User: The target is 3'(2'),5'-bisphosphate nucleotidase from Gammaproteobacteria. Its site combines helical residues, including a tryptophan, with neighbouring loops and strand residues.

Target sequence: MVGVRKQIQVRDARPPLVVISRSHADAELKEYLQQLGEHQTTSIGSSLKFCLVAEGQAQLYPRFGPTNIWDTAAGHAVAAAAGAHVHDWQGKPLDYTPRESFLNPGFRVSIY

Starting minibinder, 63 residues: PDIEVSIERTDEAVVVDVRYERKTRDLYLAIALATDRAKRLAARRGLPVIVRLNGEEHRPTDA

Folding the sequences together gives this model.
């Protein structure tokens, strides 16, 4: 689109806005949110969750359910380019090195 | 070719069919690009996307 140019970057906000999947049945997510302290939430489906963090609209996207590498690779690249971190729950960057499984571990996209 | 990718619309789904010999970063990129294209096509028709890798169907996930 000629004439529209937006530089994307993460943005800190207090309280943080946490973007989550529209499924709210995940006990791990509930526990994470309870321990997080003051926060706001928004629910959307799809890889747009990575974009909300990359554009500075949200600050956290925690994900506990399974994902395939092809569902996260593009969003990960966009978020990382904007200054976000995409780490598994052991603190390691989400990794696409070839392996037996196509599944990612759980992860969080975070400005922190 | 090491990686063959096709996208096919049926009456019931948009199918991404990938045949490969080795799991490589190029394979993962090819799947991601084809799936993204298939999702756009499927959305126009209200159809699901199915990913088939060497004949094995993989359930879609919502990242």
């Amino acid at each position: 689109m000629v004439g529209v140019r937006k530089q994307i970057q993460v943005r800190d906000a207090r309280p943080p806005l946490v973007v989550i999947s529209r499924s709210h049945a995940d006990a791990e997510l509930k526990e994470y949110l309870q321990q997080l302290g003051e926060h706001q939430t928004t629910s959307i489906g799809s890889s747009l969750k990575f974009c909300l963090v990359a554009e500075g609209q949200a600050q956290l996207y925690p994900r506990f359910g399974p994902t395939n590498i092809w569902d996260t690779a593009a969003g990960h690249a966009v978020a990382a380019a904007a200054g976000a971190h995409v780490h598994d729950w052991q603190g390691k960057p989400l990794d696409y090195t070839p392996r037996e499984s196509f599944l990612n571990p759980g992860f969080r996209v975070s400005i922190y | 070719p090491d990686i063959e990718v096709s996208i096919e619309r049926t009456d019931e789904a948009v199918v991404v069919d990938v045949r490969y010999e080795r799991k490589t970063r190029d394979l993962y990129l090819a799947i991601a690009l084809a799936t993204d294209r298939a999702k756009r096509l499927a959305a126009r028709r209200g159809l699901p996307v199915i990913v088939r890798l060497n004949g094995e169907e993989h359930r879609p996930t919502d990242a």

How do they meet?

Model: Every structure and outcome here is computed, and nothing about binding has been measured. The binder's first helix lays Ile31, Ala32 and Thr35 against target Trp70, while binder Tyr28 meets target Ile69, Pro98 and Phe102. From the binder's strands, Leu53 and His58 touch target Trp70 and Phe102. The binder's tail, Thr61 to Ala63, makes polar contacts around target Lys49, Arg63 and Asp71. Each candidate is compared with the parent, meaning the best design so far.

User: What does the swap I31V do?

Model: The predicted effect is neutral, so the parent stays. Valine is a carbon shorter than isoleucine but still reaches target Trp70 from the helix, which suggests that the smaller branched hydrocarbon is enough here.

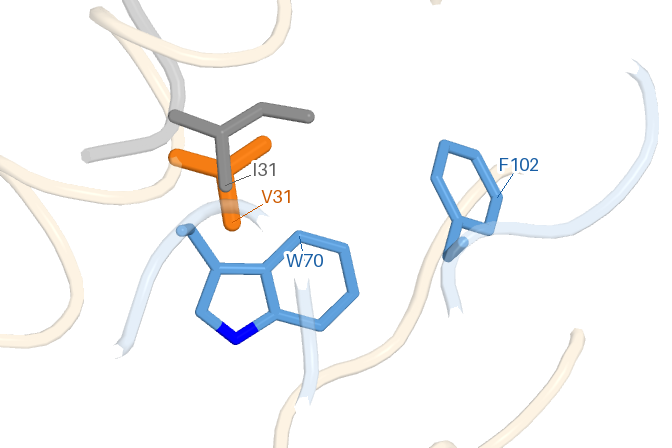
I31V beside target Trp70 and Phe102, with the old side chain gray, the new one orange and target residues blue. Only one of the repeated predictions is pictured each time, with dashes for its possible hydrogen bonds; the text counts only contacts that most of the models share.

User: What about L53Y/A63V?

Model: The modelled interaction gets weaker, and the pair is dropped. In the parent, strand residue Leu53 rests against target Trp70 and Phe102, and the backbone of binder Ala63 hydrogen-bonds to target Lys49 and Tyr61. The candidate cannot be placed reliably on the target. Tyrosine may crowd the aromatic patch, but this pair does not separate the swaps.

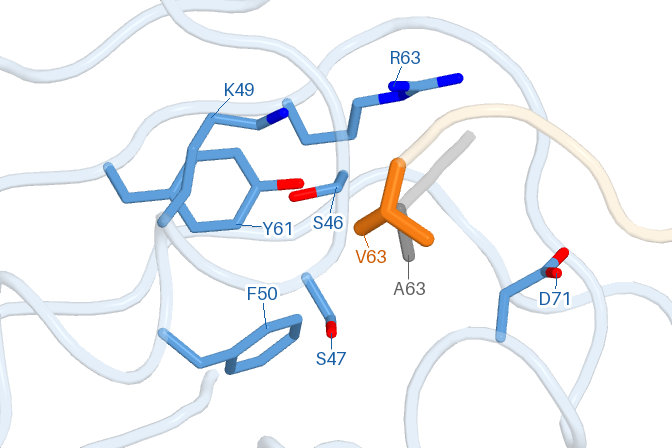
A63V near target Lys49, Tyr61, Arg63 and Asp71.

User: And T61D/D62R, in the tail?

Model: This has a negative predicted effect and is not kept. Binder Thr61 hydrogen-bonds to target Asp71, and binder Asp62 forms a salt bridge with target Lys49. The swaps would put like charges together at both places, a plausible cause, although the candidate's own contacts are uncertain.

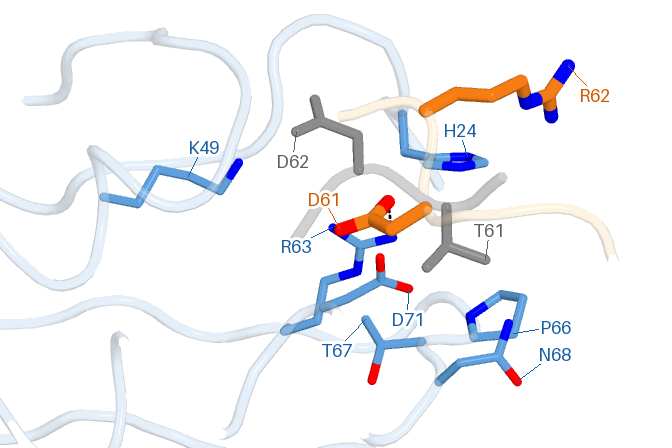
T61D/D62R with target Lys49, Arg63, Asn68 and Asp71.

User: How does H58F fare?

Model: The modelled interaction is about the same, and histidine stays. On the binder's fourth strand, either ring lies against target Trp70 and Phe102, so histidine's polar nitrogens appear unnecessary for this contact.

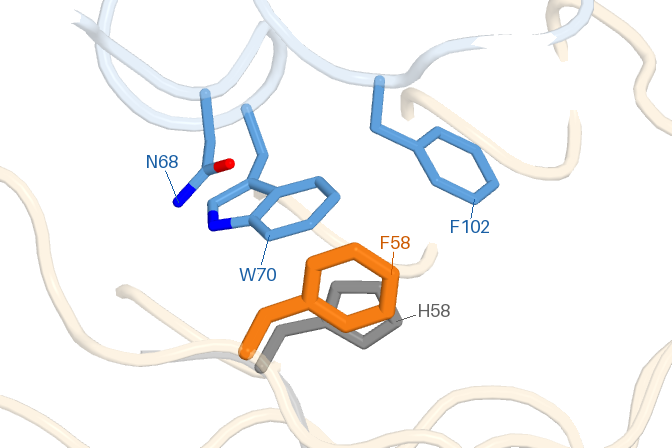
H58F beside target Asn68, Trp70 and Phe102.

User: What happens with I31Q?

Model: The predicted effect is negative, so the binder keeps Ile31. Its contact with target Trp70 gives way to a complex with no dependable arrangement. A polar amide is probably a poor substitute for hydrocarbon against the indole ring, since burying it costs hydrogen bonds to water.

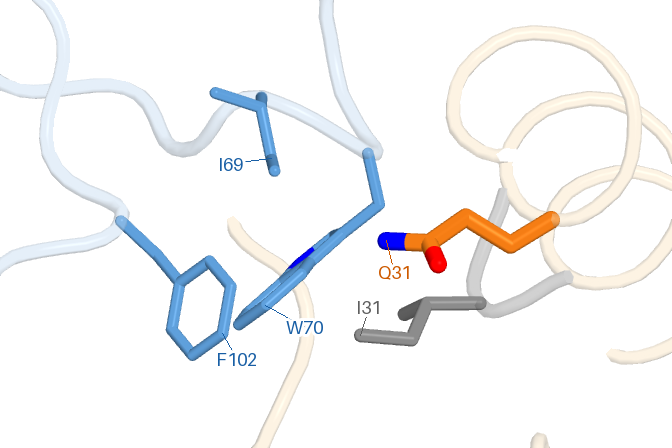
I31Q with target Ile69, Trp70 and Phe102.

User: And I31Y at the same position?

Model: The modelled interaction weakens, and the parent stands. Isoleucine sits against target Trp70, whereas the tyrosine candidate has no clear docking position. With valine tolerated and glutamine disfavored, the position seems to suit compact, nonpolar side chains.

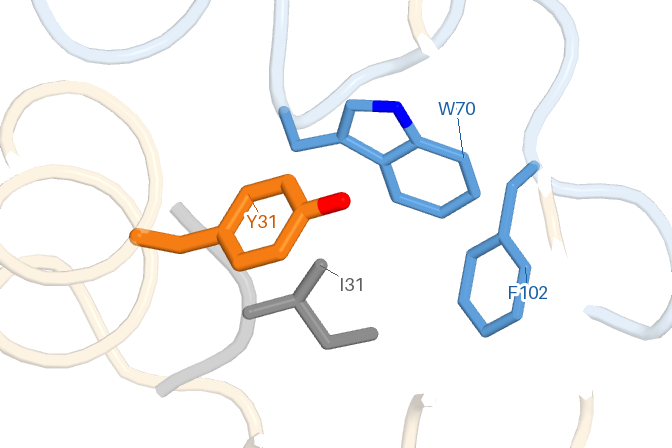
I31Y next to target Trp70 and Phe102.

User: What comes of A32I/A63V?

Model: The modelled interaction gets much stronger, and this candidate becomes the parent. Binder position 32 trades alanine's contact with target Trp70 for isoleucine's with target Ala73. Binder Val63 keeps the backbone hydrogen bonds to target Lys49 and Tyr61 and also bonds to target Arg63.

Elsewhere, binder Ile31 reaches target Phe102, and binder Lys39 exchanges its salt bridge with target Asp71 for a hydrogen bond to the backbone of target Trp70. Binder His58 and Arg59 let go of target Phe102 and Asn68, respectively. The larger hydrocarbons may seat the binder more snugly, but neither swap can take the credit alone.

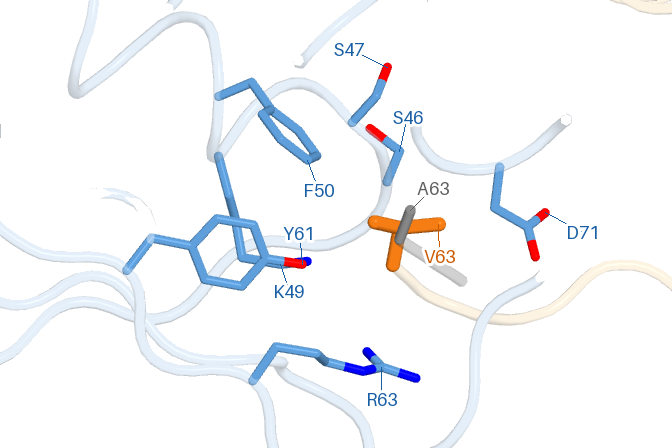
A63V among target Lys49, Phe50, Tyr61, Arg63 and Asp71.

User: What does I32Y do to that parent?

Model: Its predicted effect is negative, so isoleucine is retained. The tyrosine touches target Trp70 instead of Ala73. Some contacts appear elsewhere, but binder Tyr28 loses target Tyr96, Pro98 and its hydrogen bond to the Arg99 backbone. The bulky ring may push the helix off that target loop.

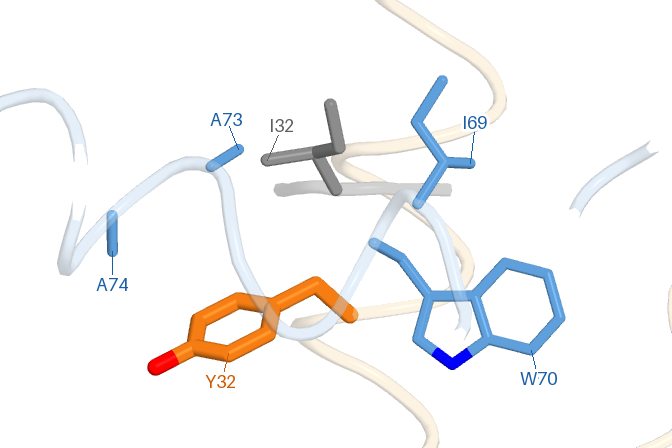
I32Y with target Ile69, Trp70, Ala73 and Ala74.

User: How about T35I/V63A?

Model: The modelled interaction becomes far weaker, and both swaps are discarded. Binder helix position 35 touches target Trp70 with either side chain, but binder Lys39 and Val51 lose their contacts with that tryptophan. With alanine back in the tail, the backbone hydrogen bonds to target Lys49 and Arg63 disappear. Either disturbance could account for the decline.

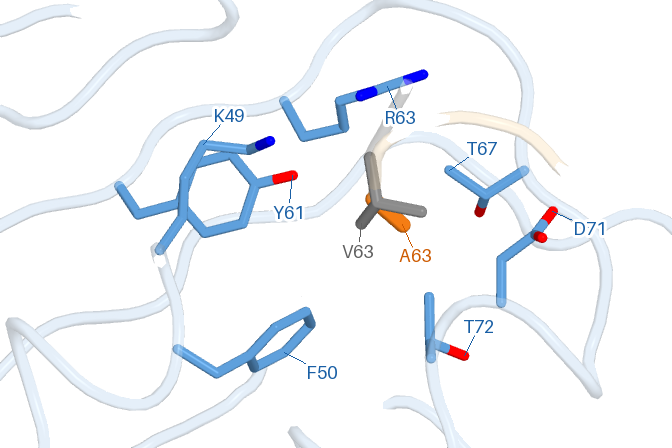
V63A near target Lys49, Tyr61, Arg63, Thr67 and Asp71.

User: What about L27I?

Model: The predicted effect is strongly negative, and leucine stays. Binder Leu27 leans on target Phe102 from the helix, while the isoleucine candidate finds no trustworthy placement. The side chains are isomers, so shape is the likely issue: isoleucine branches next to the backbone, which can be awkward in a helix.

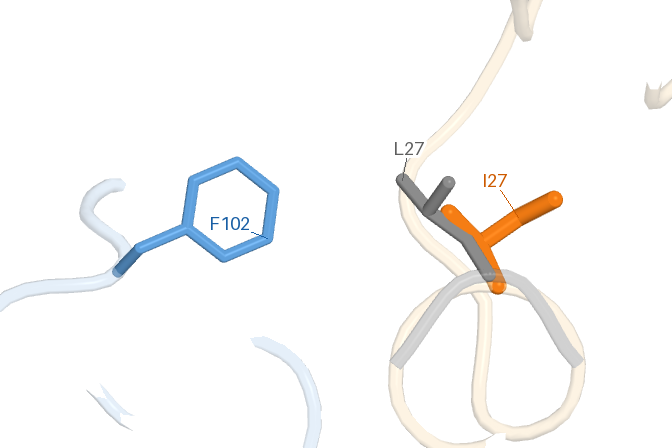
L27I beside target Phe102.

User: And Y28F?

Model: The modelled interaction gets stronger, and the swap is carried forward. Removing the hydroxyl costs hydrogen bonds to the backbone of target Arg99 and Ser101. The ring still nestles among target Ile69, Thr97, Pro98 and Phe102, and now lies against Arg99 too. It leaves target Tyr96, which binder Ile32 picks up. This pocket apparently values the ring's fit above those hydrogen bonds.

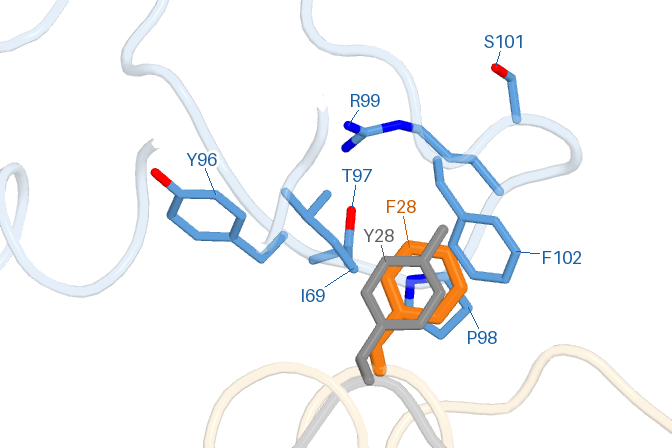
Y28F among target Ile69, Tyr96, Pro98, Arg99, Ser101 and Phe102.

User: What is the result of L27F/I31T?

Model: A large negative effect is predicted, leaving the parent in place. Binder Phe27 touches target Phe102 as leucine does, but binder Thr31 loses that ring and holds only target Trp70. Binder Phe28 also loses target Thr97, and binder Asp62 its hydrogen bond to target Ser46. Polarity at position 31 may hurt, as glutamine suggests, though the swaps are not separated.

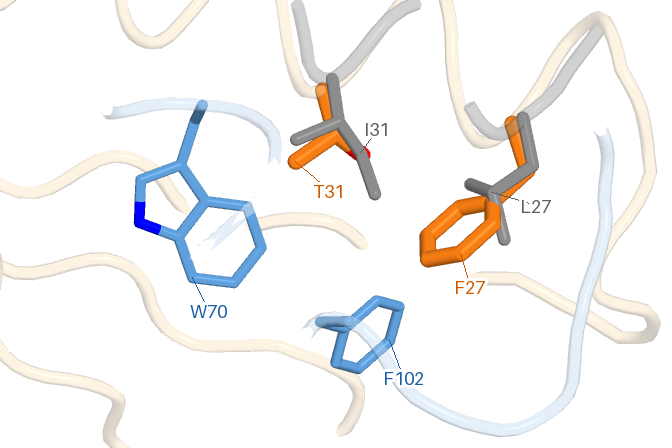
L27F/I31T with target Trp70 and Phe102.

User: How does K23P compare?

Model: The predicted effect is neutral, and lysine remains. In the parent, loop residue Lys23 makes a salt bridge with target Glu100, hydrogen-bonds to its backbone and touches target Phe102. Proline simply rests against target Arg99 and Glu100, and binder Arg25 loses target Pro98. The lysine's polar contacts therefore seem replaceable.

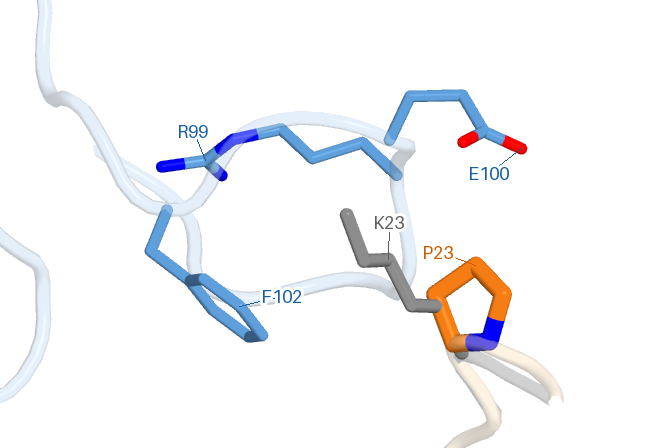
K23P near target Arg99, Glu100 and Phe102.

User: And K23D/K39R?

Model: The modelled interaction gets much weaker, so neither is kept. Binder Asp23 only grazes target Arg99 and Glu100, giving up lysine's salt bridge and hydrogen bond. On the binder helix, Arg39 preserves the bond to the backbone of target Trp70. Repulsion between the aspartate and target Glu100 would explain why uncharged proline does better, but the arginine may also contribute.

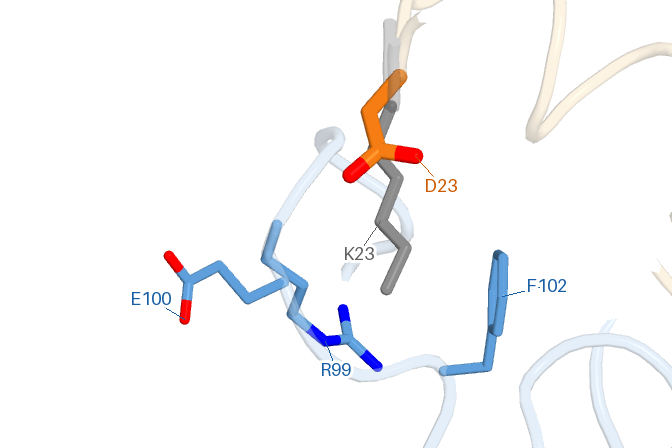
K23D near target Arg99, Glu100 and Phe102.

User: What does V51I change?

Model: The predicted effect is positive, making this the new parent. On the binder's third strand, both valine and isoleucine contact target Trp70, and binder Val63 now also touches target Thr67. The added carbon plausibly fills space beside the indole while keeping the branched shape that strands favor.

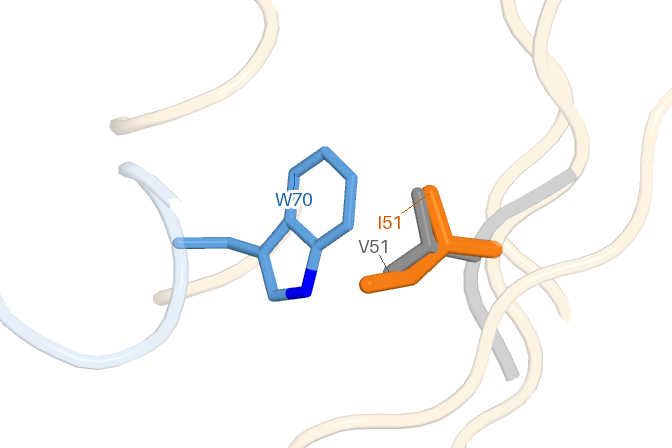
V51I beside target Trp70.

User: What happens with L27S?

Model: The modelled interaction holds about steady, and the parent is unchanged. In this parent, Leu27 only brushes target Phe102, and serine makes no lasting target contact. That contact looks dispensable, which fits the idea that isoleucine's earlier penalty comes from its shape.

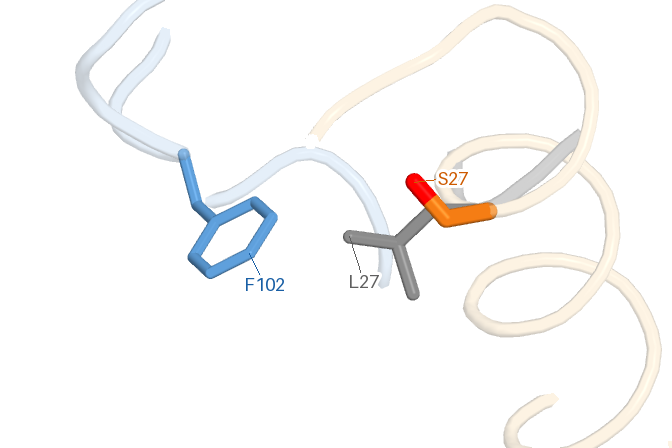
L27S beside target Phe102.

User: How about I31T/I32F?

Model: The predicted effect is sharply negative, and both isoleucines stay. Binder Ile31 spans target Trp70 and Phe102, while binder Ile32 fits among target Ile69, Ala73 and Tyr96. The candidate's position is too uncertain to read contacts from. Polarity at 31 and aromatic bulk at 32 each echo an unfavorable single swap, so both may matter.

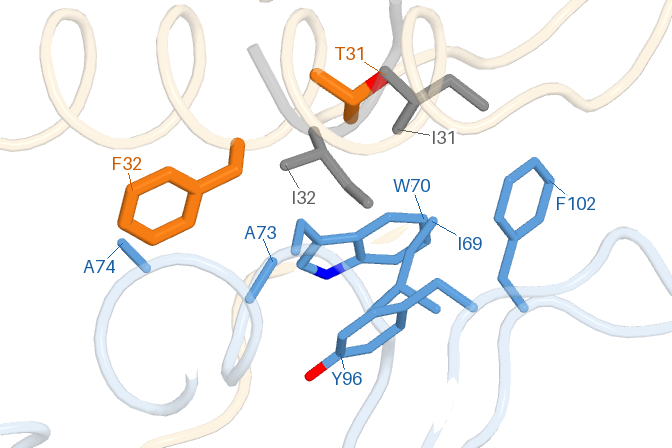
I31T/I32F with target Ile69, Trp70, Ala73, Tyr96 and Phe102.

User: What of H58Y/T61S?

Model: There is little change in the modelled interaction, and the pair is not adopted. Binder Tyr58 meets target Trp70 as histidine does. Binder Ser61 keeps threonine's backbone hydrogen bond to target Asp71 and also bonds to it through the side chain, with no evident net gain for the pair.

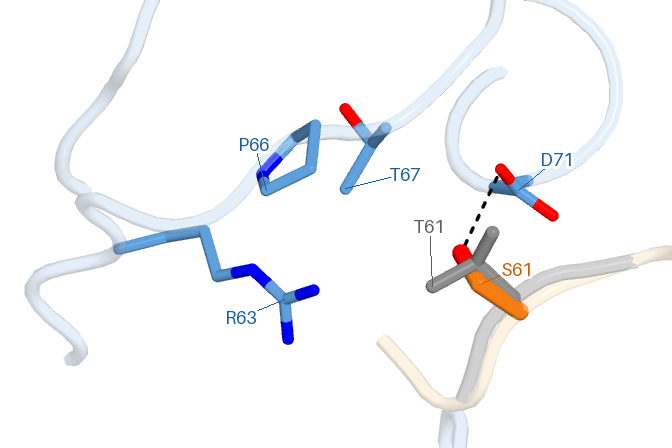
T61S near target Arg63, Pro66, Thr67 and Asp71.

User: And R25T/F28L?

Model: The modelled interaction is far weaker, so the parent stands. Binder Thr25 scarcely reaches target Pro98, on which arginine rests, and binder Lys23 stops packing against target Glu100. Binder Leu28 keeps most of phenylalanine's neighbours, exchanging target Arg99 for Tyr96. These modest shifts do not fully explain so large a drop, though the smaller side chains may cover the loop less well.

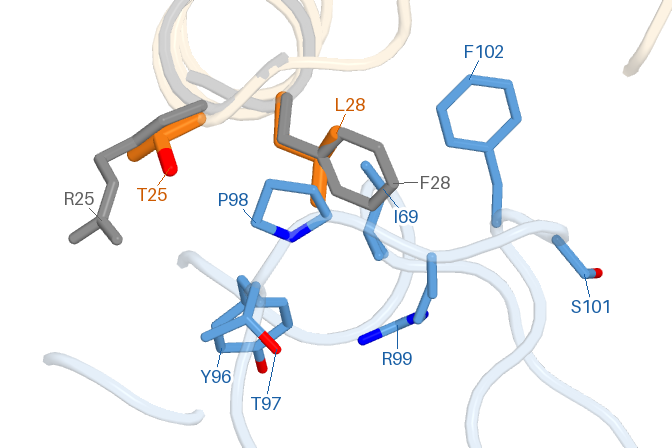
R25T/F28L with target Ile69, Tyr96, Pro98, Arg99 and Phe102.

User: Which design comes out best overall?

Model: The one carrying Y28F/A32I/V51I/A63V. Its modelled interaction is much stronger than the starting design's, and its interface is predicted with confidence.

Final sequence: PDIEVSIERTDEAVVVDVRYERKTRDLFLAIILATDRAKRLAARRGLPVIIRLNGEEHRPTDV

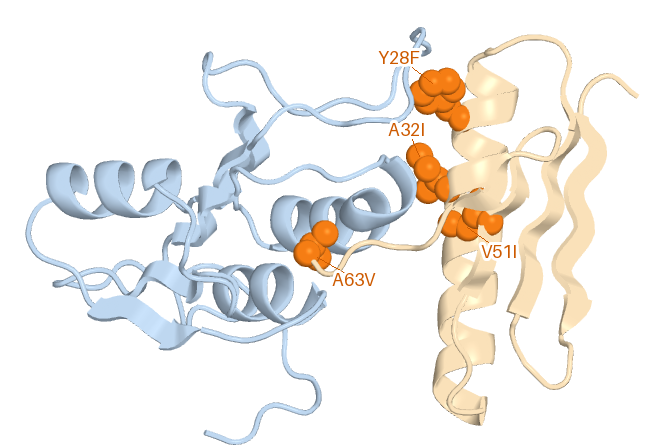
The whole final complex, with the target pale blue, the binder pale orange and side chains that differ from the start as orange spheres.

User: What does this target want from a binder?

Model: The predictions favor closely fitted hydrophobic cover over target Trp70 and Phe102. On the binder, that means phenylalanine at 28 against the target loop around Pro98, a compact hydrocarbon at 31, isoleucine at 32 toward target Ala73, and isoleucine at 51. Binder Thr35, Leu53 and a ring at 58 complete the surroundings of the tryptophan. In the tail, they favor a small hydroxyl side chain at 61, aspartate at 62 and valine at 63, with backbone hydrogen bonds to target Lys49, Tyr61, Arg63 and Asp71. The evidence for the tail and for positions 35 and 53 comes only from paired swaps.

The predictions disfavor polar or bulky residues at binder position 31, aromatic rings at 32 and isoleucine at 27. Less certainly, they argue against shrinking positions 25 and 28 together, and against placing like charges near target Lys49, Asp71 or Glu100.